Interviewer: How does an antibody grip a surface where greasy side chains lie among charged and polar ones? That is the problem at this site on a LamG domain-containing protein.

The target sequence is: MEFWVKKDKIQWNDGLIEVLVNLTSKNKNGSIFIVKDSDNKLKFFHVLLGKGRTNVELDVSDLSSSETHHIAATWSVSKKETALYIDGGKKIAKSKIKY

The starting antibody Fv is: VH: QVQLVQSGAEVKKPGASVKVSCKASGYDFTKADISWVRQAPGQGLEWMGVIYTSGSTEYAQKLQGRVTMTTDTSTSTAYMELRSLRSDDTAVYYCARDQGVGMDVWGQGTTVTVSS VL: DIQMTQSPSSLSASVGDRVTITCRASEDIDTKLSWYQQKPGKAPKLLIYAAVPSHTGVPSRFSGSGSGTDFTLTISSLQPEDFATYYCQQYDSLTTFGQGTKLEIK

In silico complex, binder last:
């Protein structure tokens, strides 16, 4: 999935929590969350009901709030990988799926 | 480091008032709300109310008319005043930074004892 | 007002056990639920917000799940320091805490 955070919508370094994405599938088998936590990290959580969860995170304290930023999050069972991308890959984090 | 430091313990008689202070540091006080939560001895957490960054307040229904929450942005301090105290107001009173999704920083608590 | 009912009210478990605590809302609150840990004599500590995301510094053995009316906090491998009381809190309409779940270590 991917989306844009328009300039002046969020303060990336204010030490406050912001929920950017909160989606649950229609059958409630899976959920995804993308949040900026109080440690000024952008965190991607992917959850499968009854199976497990995985998360990746990136420090975003240095992102300019006066600029628009692109966020992409990917999840692949076949590759057993989750990933978080900022601004086309200027910042990347990946984690292995163990479930 | 984000911190909320509360005023010291209070002992009060029934019918009196108490005003607890909560001084914030380490973040922009104008960017997050303050909630007040109390806990009677051996009991669970009870939300009392919130003061928003706008200065607007919302109070728990059972405390309407007895509680006032205020802030002083020049000192980064929140206040909670509870009036017409009763013995069942004996509790530890907490302030907490309220981000809507959760109260992520809490004060150390202020014990208020109301003895008859 | 939205009522929050926790289950169980208390439980005992051994170190290494998988522990599950549930919270039920009286109406659909989407994912607007947080979990707190409180140790005796201490202020509560935020564990989970938005039903699932872990707050910074929370050990990975703590996980949250659920949406709508039914929510779960799971401790995958109980540690001695996890002895505490756990509270859920809804923030869909004002705020309501559950009554708490006391976790005792055998």
């Amino acid at each position: 999935m991917e989306f844009w955070v328009k300039k002046d919508k969020i303060q990336w370094n204010d030490g406050l929590i912001e929920v950017l994405v909160n989606l649950t599938s229609k059958n409630k088998n899976g959920s995804i969350f993308i949040v900026k936590d109080s440690d000024n990290k952008l965190k991607f959580f992917h959850v499968l009901l009854g199976k497990g969860r995985t998360n990746v995170e990136l420090d975003v304290s240095d992102l300019s709030s006066s600029e628009t930023h692109h966020i992409a999050a990917t999840w692949s069972v076949s590759k057993k990988e989750t990933a978080l991308y900022i601004d086309g890959g200027k910042k990347i984090a990946k984690s292995k799926i163990k479930y | 480091q984000v911190q909320l430091v509360q005023s010291g313990a209070e002992v009060k008689k029934p019918g009196a008032s108490v005003k607890v202070s909560c001084k914030a540091s380490g973040y922009d006080f104008t960017k997050a709300d303050i909630s007040w939560v109390r806990q009677a001895p051996g009991q669970g957490l009870e939300w009392m109310g919130v003061i928003y960054t706008s200065g607007s307040t919302e109070y728990a229904q059972k405390l309407q008319g007895r509680v006032t929450m205020t802030t002083d942005t020049s000192t980064s301090t929140a206040y909670m005043e509870l009036r017409s105290l009763r013995s069942d107001d004996t509790a530890v009173y907490y302030c907490a930074r309220d981000q809507g999704v959760g109260m992520d920083v809490w004060g150390q608590g202020t014990t208020v004892t109301v003895s008859s | 007002d939205i009522q929050m009912t926790q289950s169980p009210s208390s439980l005992s478990a051994s170190v290494g056990d998988r522990v599950t605590i549930t919270c039920r809302a009286s109406e659909d609150i989407d994912t607007k639920l947080s979990w707190y840990q409180q140790k005796p004599g201490k202020a509560p500590k935020l564990l989970i917000y938005a039903a699932v995301p872990s707050h910074t510094g929370v050990p990975s053995r703590f996980s949250g799940s659920g949406s709508g009316t039914d929510f779960t906090l799971t401790i995958s491998s109980l540690q001695p320091e996890d002895f505490a009381t756990y509270y859920c809190q809804q923030y869909d309409s004002l705020t309501t805490f559950g009554q708490g779940t006391k976790l005792e270590i055998k």

Designer: It has to cover the nonpolar strand surface while leaving nearby charges with partners or water. Every structure and binding effect here is computed, not measured. Antibody residues are called heavy or light, and numbering runs sequentially along each chain.

Interviewer: The first trial changes heavy lysine 31 to arginine, heavy glutamine 99 to glycine, light threonine 31 to tyrosine and light serine 54 to threonine. On the target, the lysine grazes Leu16, the glutamine contacts Leu16 and Ile17, the threonine meets Asn22 and Phe33, and the serine hydrogen-bonds to Arg53. Does this set weaken or strengthen binding?

Designer: It strengthens predicted binding and becomes the reference, the design we build on. Heavy Arg31 rests against target Gln11 and forms a salt bridge with Asp14, while light Tyr31 lies against target Asn22 and Phe33. The hydrogen bonds of the old glutamine, threonine and serine disappear. Charge pairing and aromatic packing may outweigh that loss, but no single mutation can take the credit.

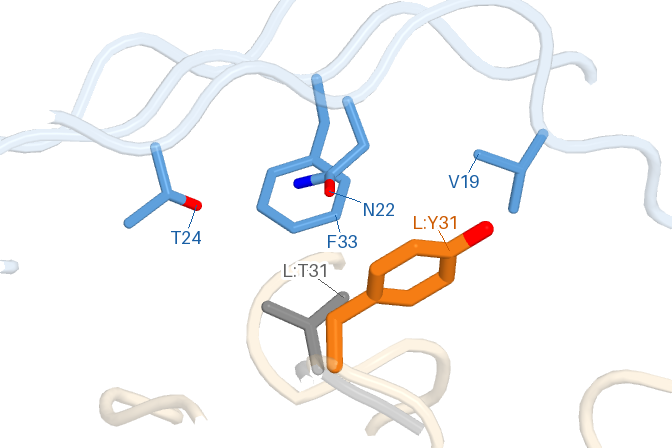
Light threonine 31 to tyrosine, with the old side chain gray, the new one orange, and target Val19, Asn22, Thr24 and Phe33 blue. Here and below, any dashes link polar atoms that lie close in one sampled model; the description keeps to bonds found in a majority of the models.

Interviewer: Light Tyr49, a framework residue, lies against target Ile17, Val35 and Asp37, hydrogen-bonding to the aspartate. Tell me whether changing tyrosine 49 to lysine affects binding.

Designer: It seems to: predicted binding weakens sharply, and no reliable pose emerges. Lysine could in principle pair with the aspartate, but probably cannot replace a broad ring over nonpolar side chains.

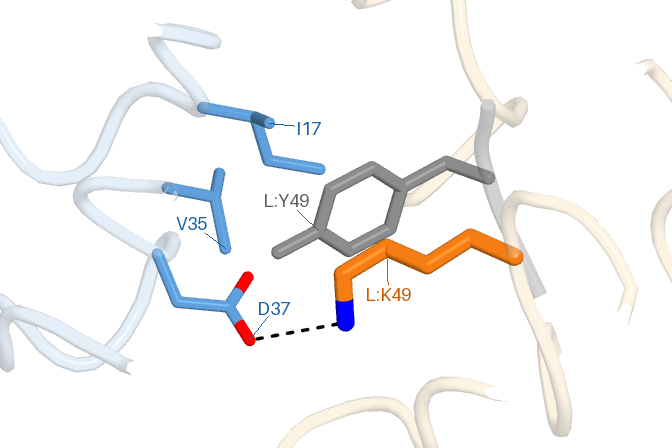
Light tyrosine 49 to lysine, beside target Ile17, Val35 and Asp37.

Interviewer: Next is heavy glycine 100 to arginine, at a CDR-H3 position with no stable target contact. Does this variant bind more tightly than the reference?

Designer: Yes, it is predicted to, so the mutation stays. The arginine has no lasting contact either, but light Tyr31 now reaches target Val19, and the light Ser67 backbone hydrogen-bonds to target Lys28. The benefit may be indirect.

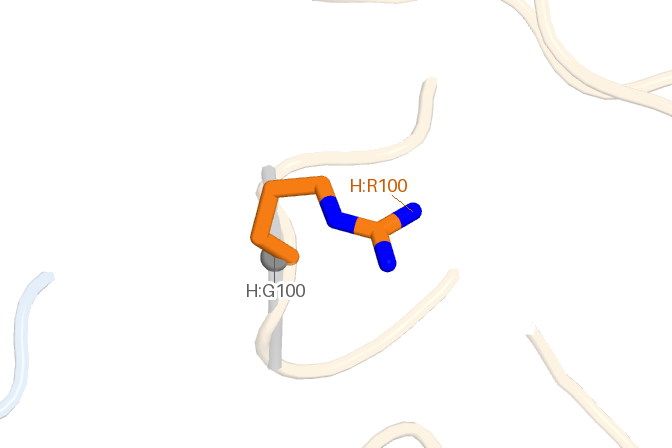
Heavy glycine 100 to arginine, with no target residue close enough to draw.

Interviewer: Light Pro53 in CDR-L2 sits on target Phe33, Val35 and Phe45. Is proline 53 to isoleucine an improvement?

Designer: No, a predicted regression. Isoleucine keeps both phenylalanines, but it and light Tyr49 lose target Val35, and light Ser63 leaves target Arg53. Proline's compact, rigid ring may fit this patch in a way that greasiness alone cannot.

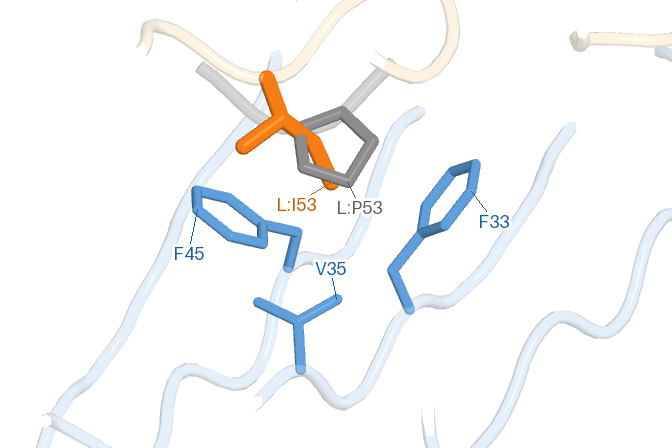
Light proline 53 to isoleucine, beside target Phe33, Val35 and Phe45.

Interviewer: Now heavy glycine 99 to tryptophan comes with light histidine 55 to phenylalanine. The glycine brushes target Ile17, and the histidine hydrogen-bonds to target Ser38. Is binding worse or better?

Designer: Far worse in the prediction, with no trustworthy placement. Tryptophan may crowd the interface, and phenylalanine's side chain cannot make that hydrogen bond. Either could be responsible.

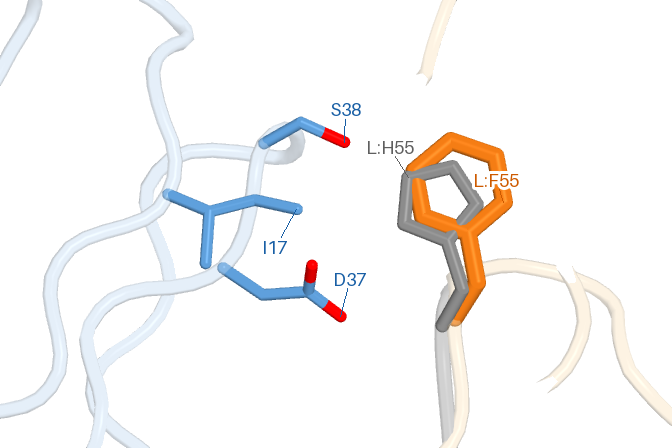
Light histidine 55 to phenylalanine, laid onto the earlier design's pose near target Ile17, Asp37 and Ser38.

Interviewer: Take light tyrosine 49 to asparagine with light proline 53 to leucine. Between them, the originals cover target Ile17, Phe33, Val35, Asp37 and Phe45. Does the pair weaken or strengthen binding?

Designer: It greatly weakens modelled binding and leaves the complex uncertain. Both mutations plausibly disturb the same nonpolar patch, though their shares cannot be separated.

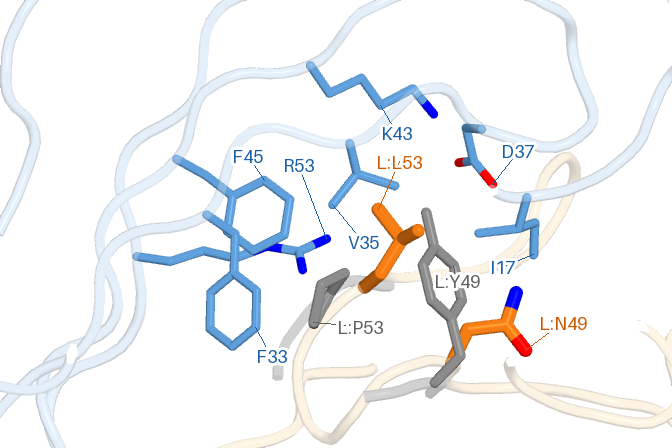
Light proline 53 to leucine and tyrosine 49 to asparagine, near target Ile17, Phe33, Val35, Asp37 and Phe45.

Interviewer: Light tyrosine 49 to lysine returns, now alongside heavy Arg100, again replacing the ring on target Ile17, Val35 and Asp37. Tell me whether it affects binding here.

Designer: It appears to: computed binding again falls steeply, without a dependable pose. The added heavy arginine apparently cannot compensate for the missing ring.

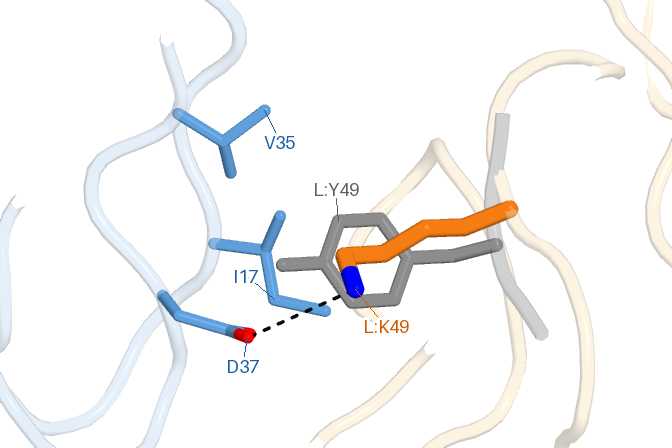
Light tyrosine 49 to lysine, with target Ile17, Val35 and Asp37.

Interviewer: Another trial combines heavy arginine 97 to glycine with light aspartate 30 to serine, light tyrosine 49 to threonine and light threonine 56 to arginine. On the target, the original arginine holds Gly15 and Leu16, the aspartate skims Asn22, the tyrosine covers its usual patch, and the threonine hydrogen-bonds to Asp37 and Asp39. Does this bind more tightly than the reference?

Designer: No, predicted binding is much weaker, and no convincing arrangement appears. Several contacting side chains change together, so none can be singled out.

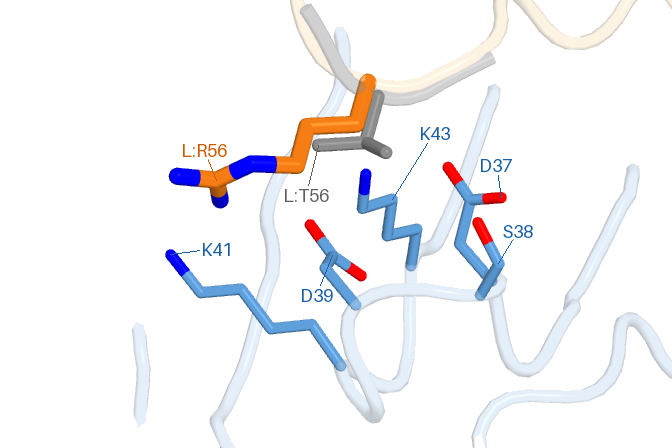
Light threonine 56 to arginine, laid onto the earlier design's pose near target Asp37, Ser38 and Asp39.

Interviewer: Consider heavy arginine 97 to glycine alone. This CDR-H3 arginine hydrogen-bonds to the target's Gly15 backbone and leans on its Leu16. Is that an improvement?

Designer: No, a large predicted regression, with the pose unresolved. The arginine probably anchors this target loop, and glycine may also loosen CDR-H3.

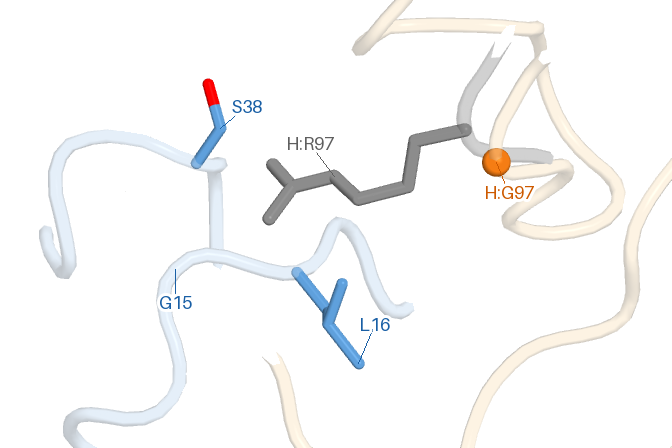
Heavy arginine 97 to glycine, near target Gly15, Leu16 and Ser38.

Interviewer: Back to the proline on target Phe33, Val35 and Phe45. Is binding worse or better with light proline 53 to aspartate?

Designer: Much worse, as modelled, with no credible complex. Burying a carboxylate against nonpolar residues would cost it its water and offer little in return.

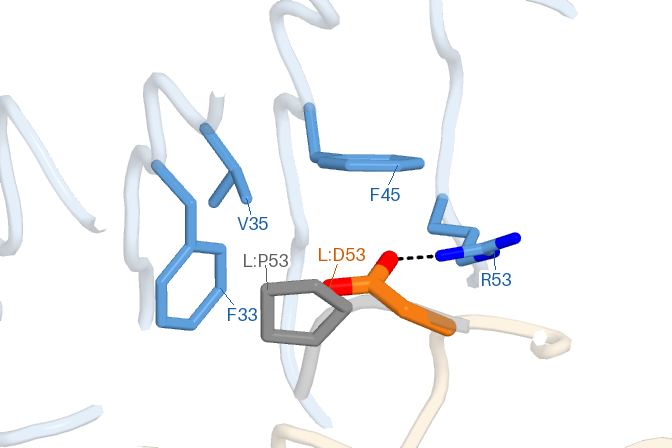
Light proline 53 to aspartate, near target Phe33, Val35, Phe45 and Arg53.

Interviewer: Light aspartate 30 to arginine comes with light serine 93 to lysine. The aspartate hardly reaches target Asn22, and the serine, in CDR-L3, has no consistent contact. Do they weaken or strengthen binding?

Designer: They strengthen it in the prediction, and both join the reference. Neither new side chain holds the target steadily, so the contacts don't explain the gain.

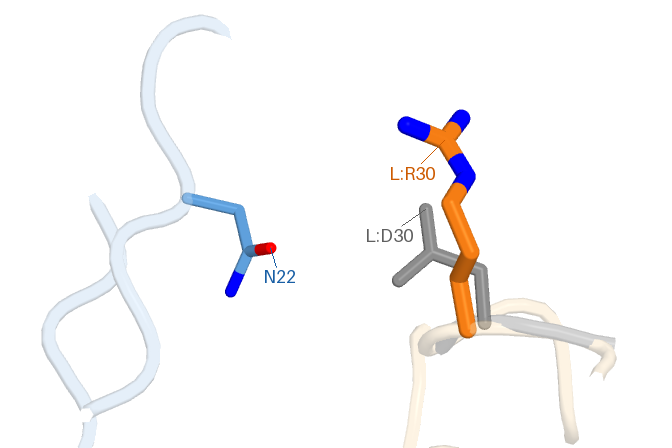
Light aspartate 30 to arginine, near target Asn22.

Interviewer: Next come heavy arginine 97 to tyrosine, heavy glycine 99 to aspartate, light tyrosine 49 to glycine and light proline 53 to valine. In this reference, the heavy pair borders target Gly15 through Ile17, while the light pair covers target Ile17, Phe33, Val35, Asp37 and Phe45. Tell me whether binding changes.

Designer: It seems to: expected binding drops drastically, and the antibody cannot be placed reliably. That fits the earlier losses at heavy 97, light 49 and light 53, without isolating any mutation.

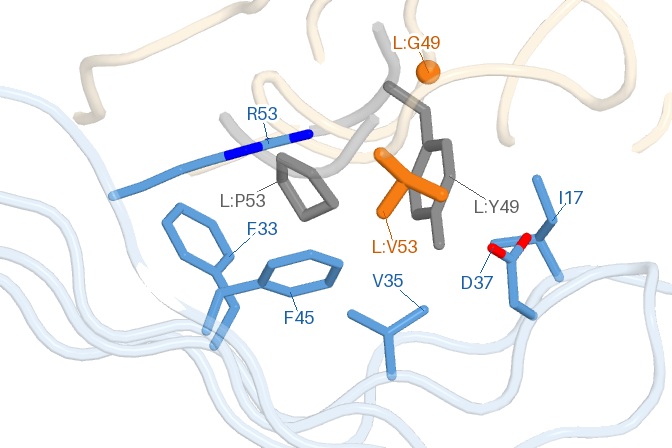
Light proline 53 to valine and tyrosine 49 to glycine, near target Ile17, Phe33, Val35, Asp37 and Phe45.

Interviewer: Light proline 53 to tyrosine puts an aromatic ring where proline meets target Phe33 and Phe45. Does it bind more tightly than the reference?

Designer: No, computed binding is far weaker, with no settled pose. The ring may be too large, or the loop may need proline's constraint.

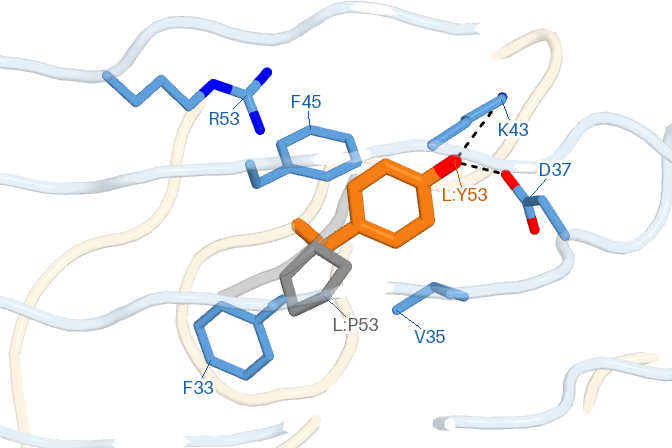
Light proline 53 to tyrosine, near target Phe33, Val35 and Phe45.

Interviewer: Heavy Gly102 in CDR-H3 has no persistent target contact. Is glycine 102 to alanine an improvement?

Designer: Yes, a predicted improvement, and it is kept. Alanine makes no steady contact itself, but heavy Asp104 now rests on target Ile17, and light Thr56 packs against target Asp37. The methyl group may steady the loop.

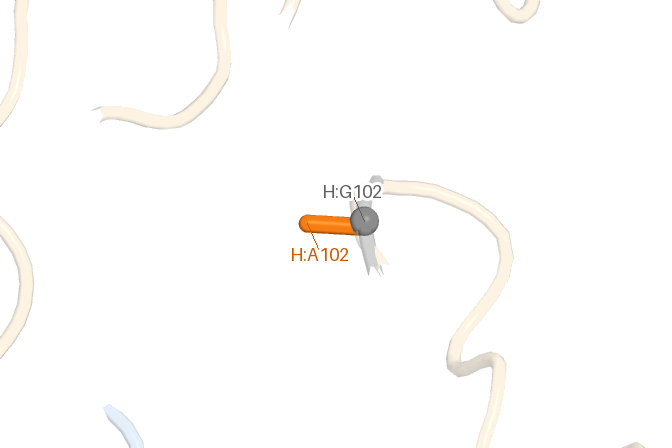
Heavy glycine 102 to alanine, with no target residue near enough to show.

Interviewer: Light Tyr49 covers target Ile17, Val35 and Asp37, hydrogen-bonding to the aspartate. Is binding worse or better with tyrosine 49 to tryptophan?

Designer: Worse, by prediction. Tryptophan touches those residues plus target Glu18, Val19 and Lys36, but loses the hydrogen bond. Heavy Asp104 leaves target Ile17, light Ala50 leaves target Phe33, and light His55 switches from target Ser38 to Asp37. An aromatic ring seems to preserve the pose, while its extra bulk may displace neighbours.

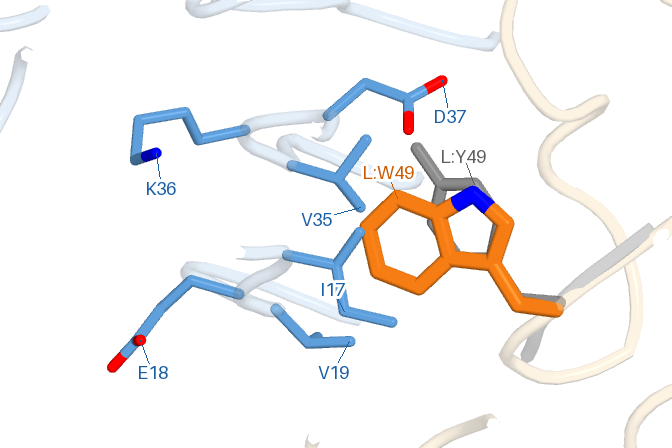
Light tyrosine 49 to tryptophan, among target Ile17, Glu18, Val19, Val35, Lys36 and Asp37.

Interviewer: Which design comes out best?

Designer: The one carrying heavy Arg31, Gly99, Arg100 and Ala102 with light Arg30, Tyr31, Thr54 and Lys93. Its predicted binding is far better than the start's, and its interface is modelled with confidence.

Its sequence is: VH: QVQLVQSGAEVKKPGASVKVSCKASGYDFTRADISWVRQAPGQGLEWMGVIYTSGSTEYAQKLQGRVTMTTDTSTSTAYMELRSLRSDDTAVYYCARDGRVAMDVWGQGTTVTVSS VL: DIQMTQSPSSLSASVGDRVTITCRASEDIRYKLSWYQQKPGKAPKLLIYAAVPTHTGVPSRFSGSGSGTDFTLTISSLQPEDFATYYCQQYDKLTTFGQGTKLEIK

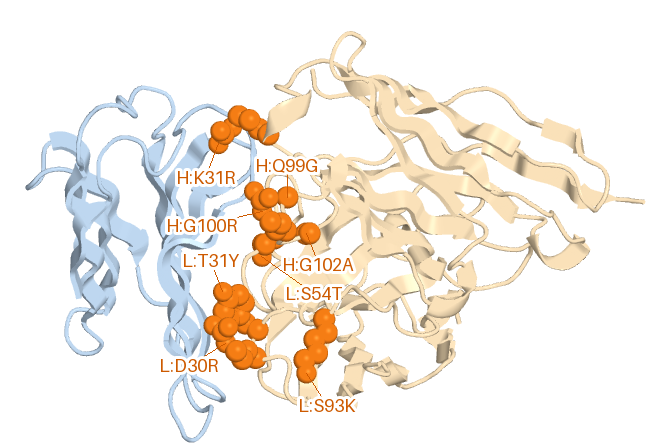
The whole final complex, with the target pale blue, the binder pale orange and side chains that differ from the start as orange spheres.

Interviewer: So what does this target want from a binder?

Designer: The predictions favor tyrosine at light 49, covering nonpolar surface while hydrogen-bonding to target Asp37, compact proline at light 53 against the target's phenylalanines, and arginine at heavy 97 for the target's Gly15 backbone. Around them, the favored design sets heavy Arg31 by target Asp14, light Tyr31 on target Phe33, and polar light His55 and Thr56 along target Asp37 to Asp39, though none of these is tested alone. The predictions argue against charge or extra bulk at light 49 and 53, and against removing the heavy Arg97 side chain. They favor keeping that core and seeking gains around it, including CDR-H3 positions that make no steady contact themselves.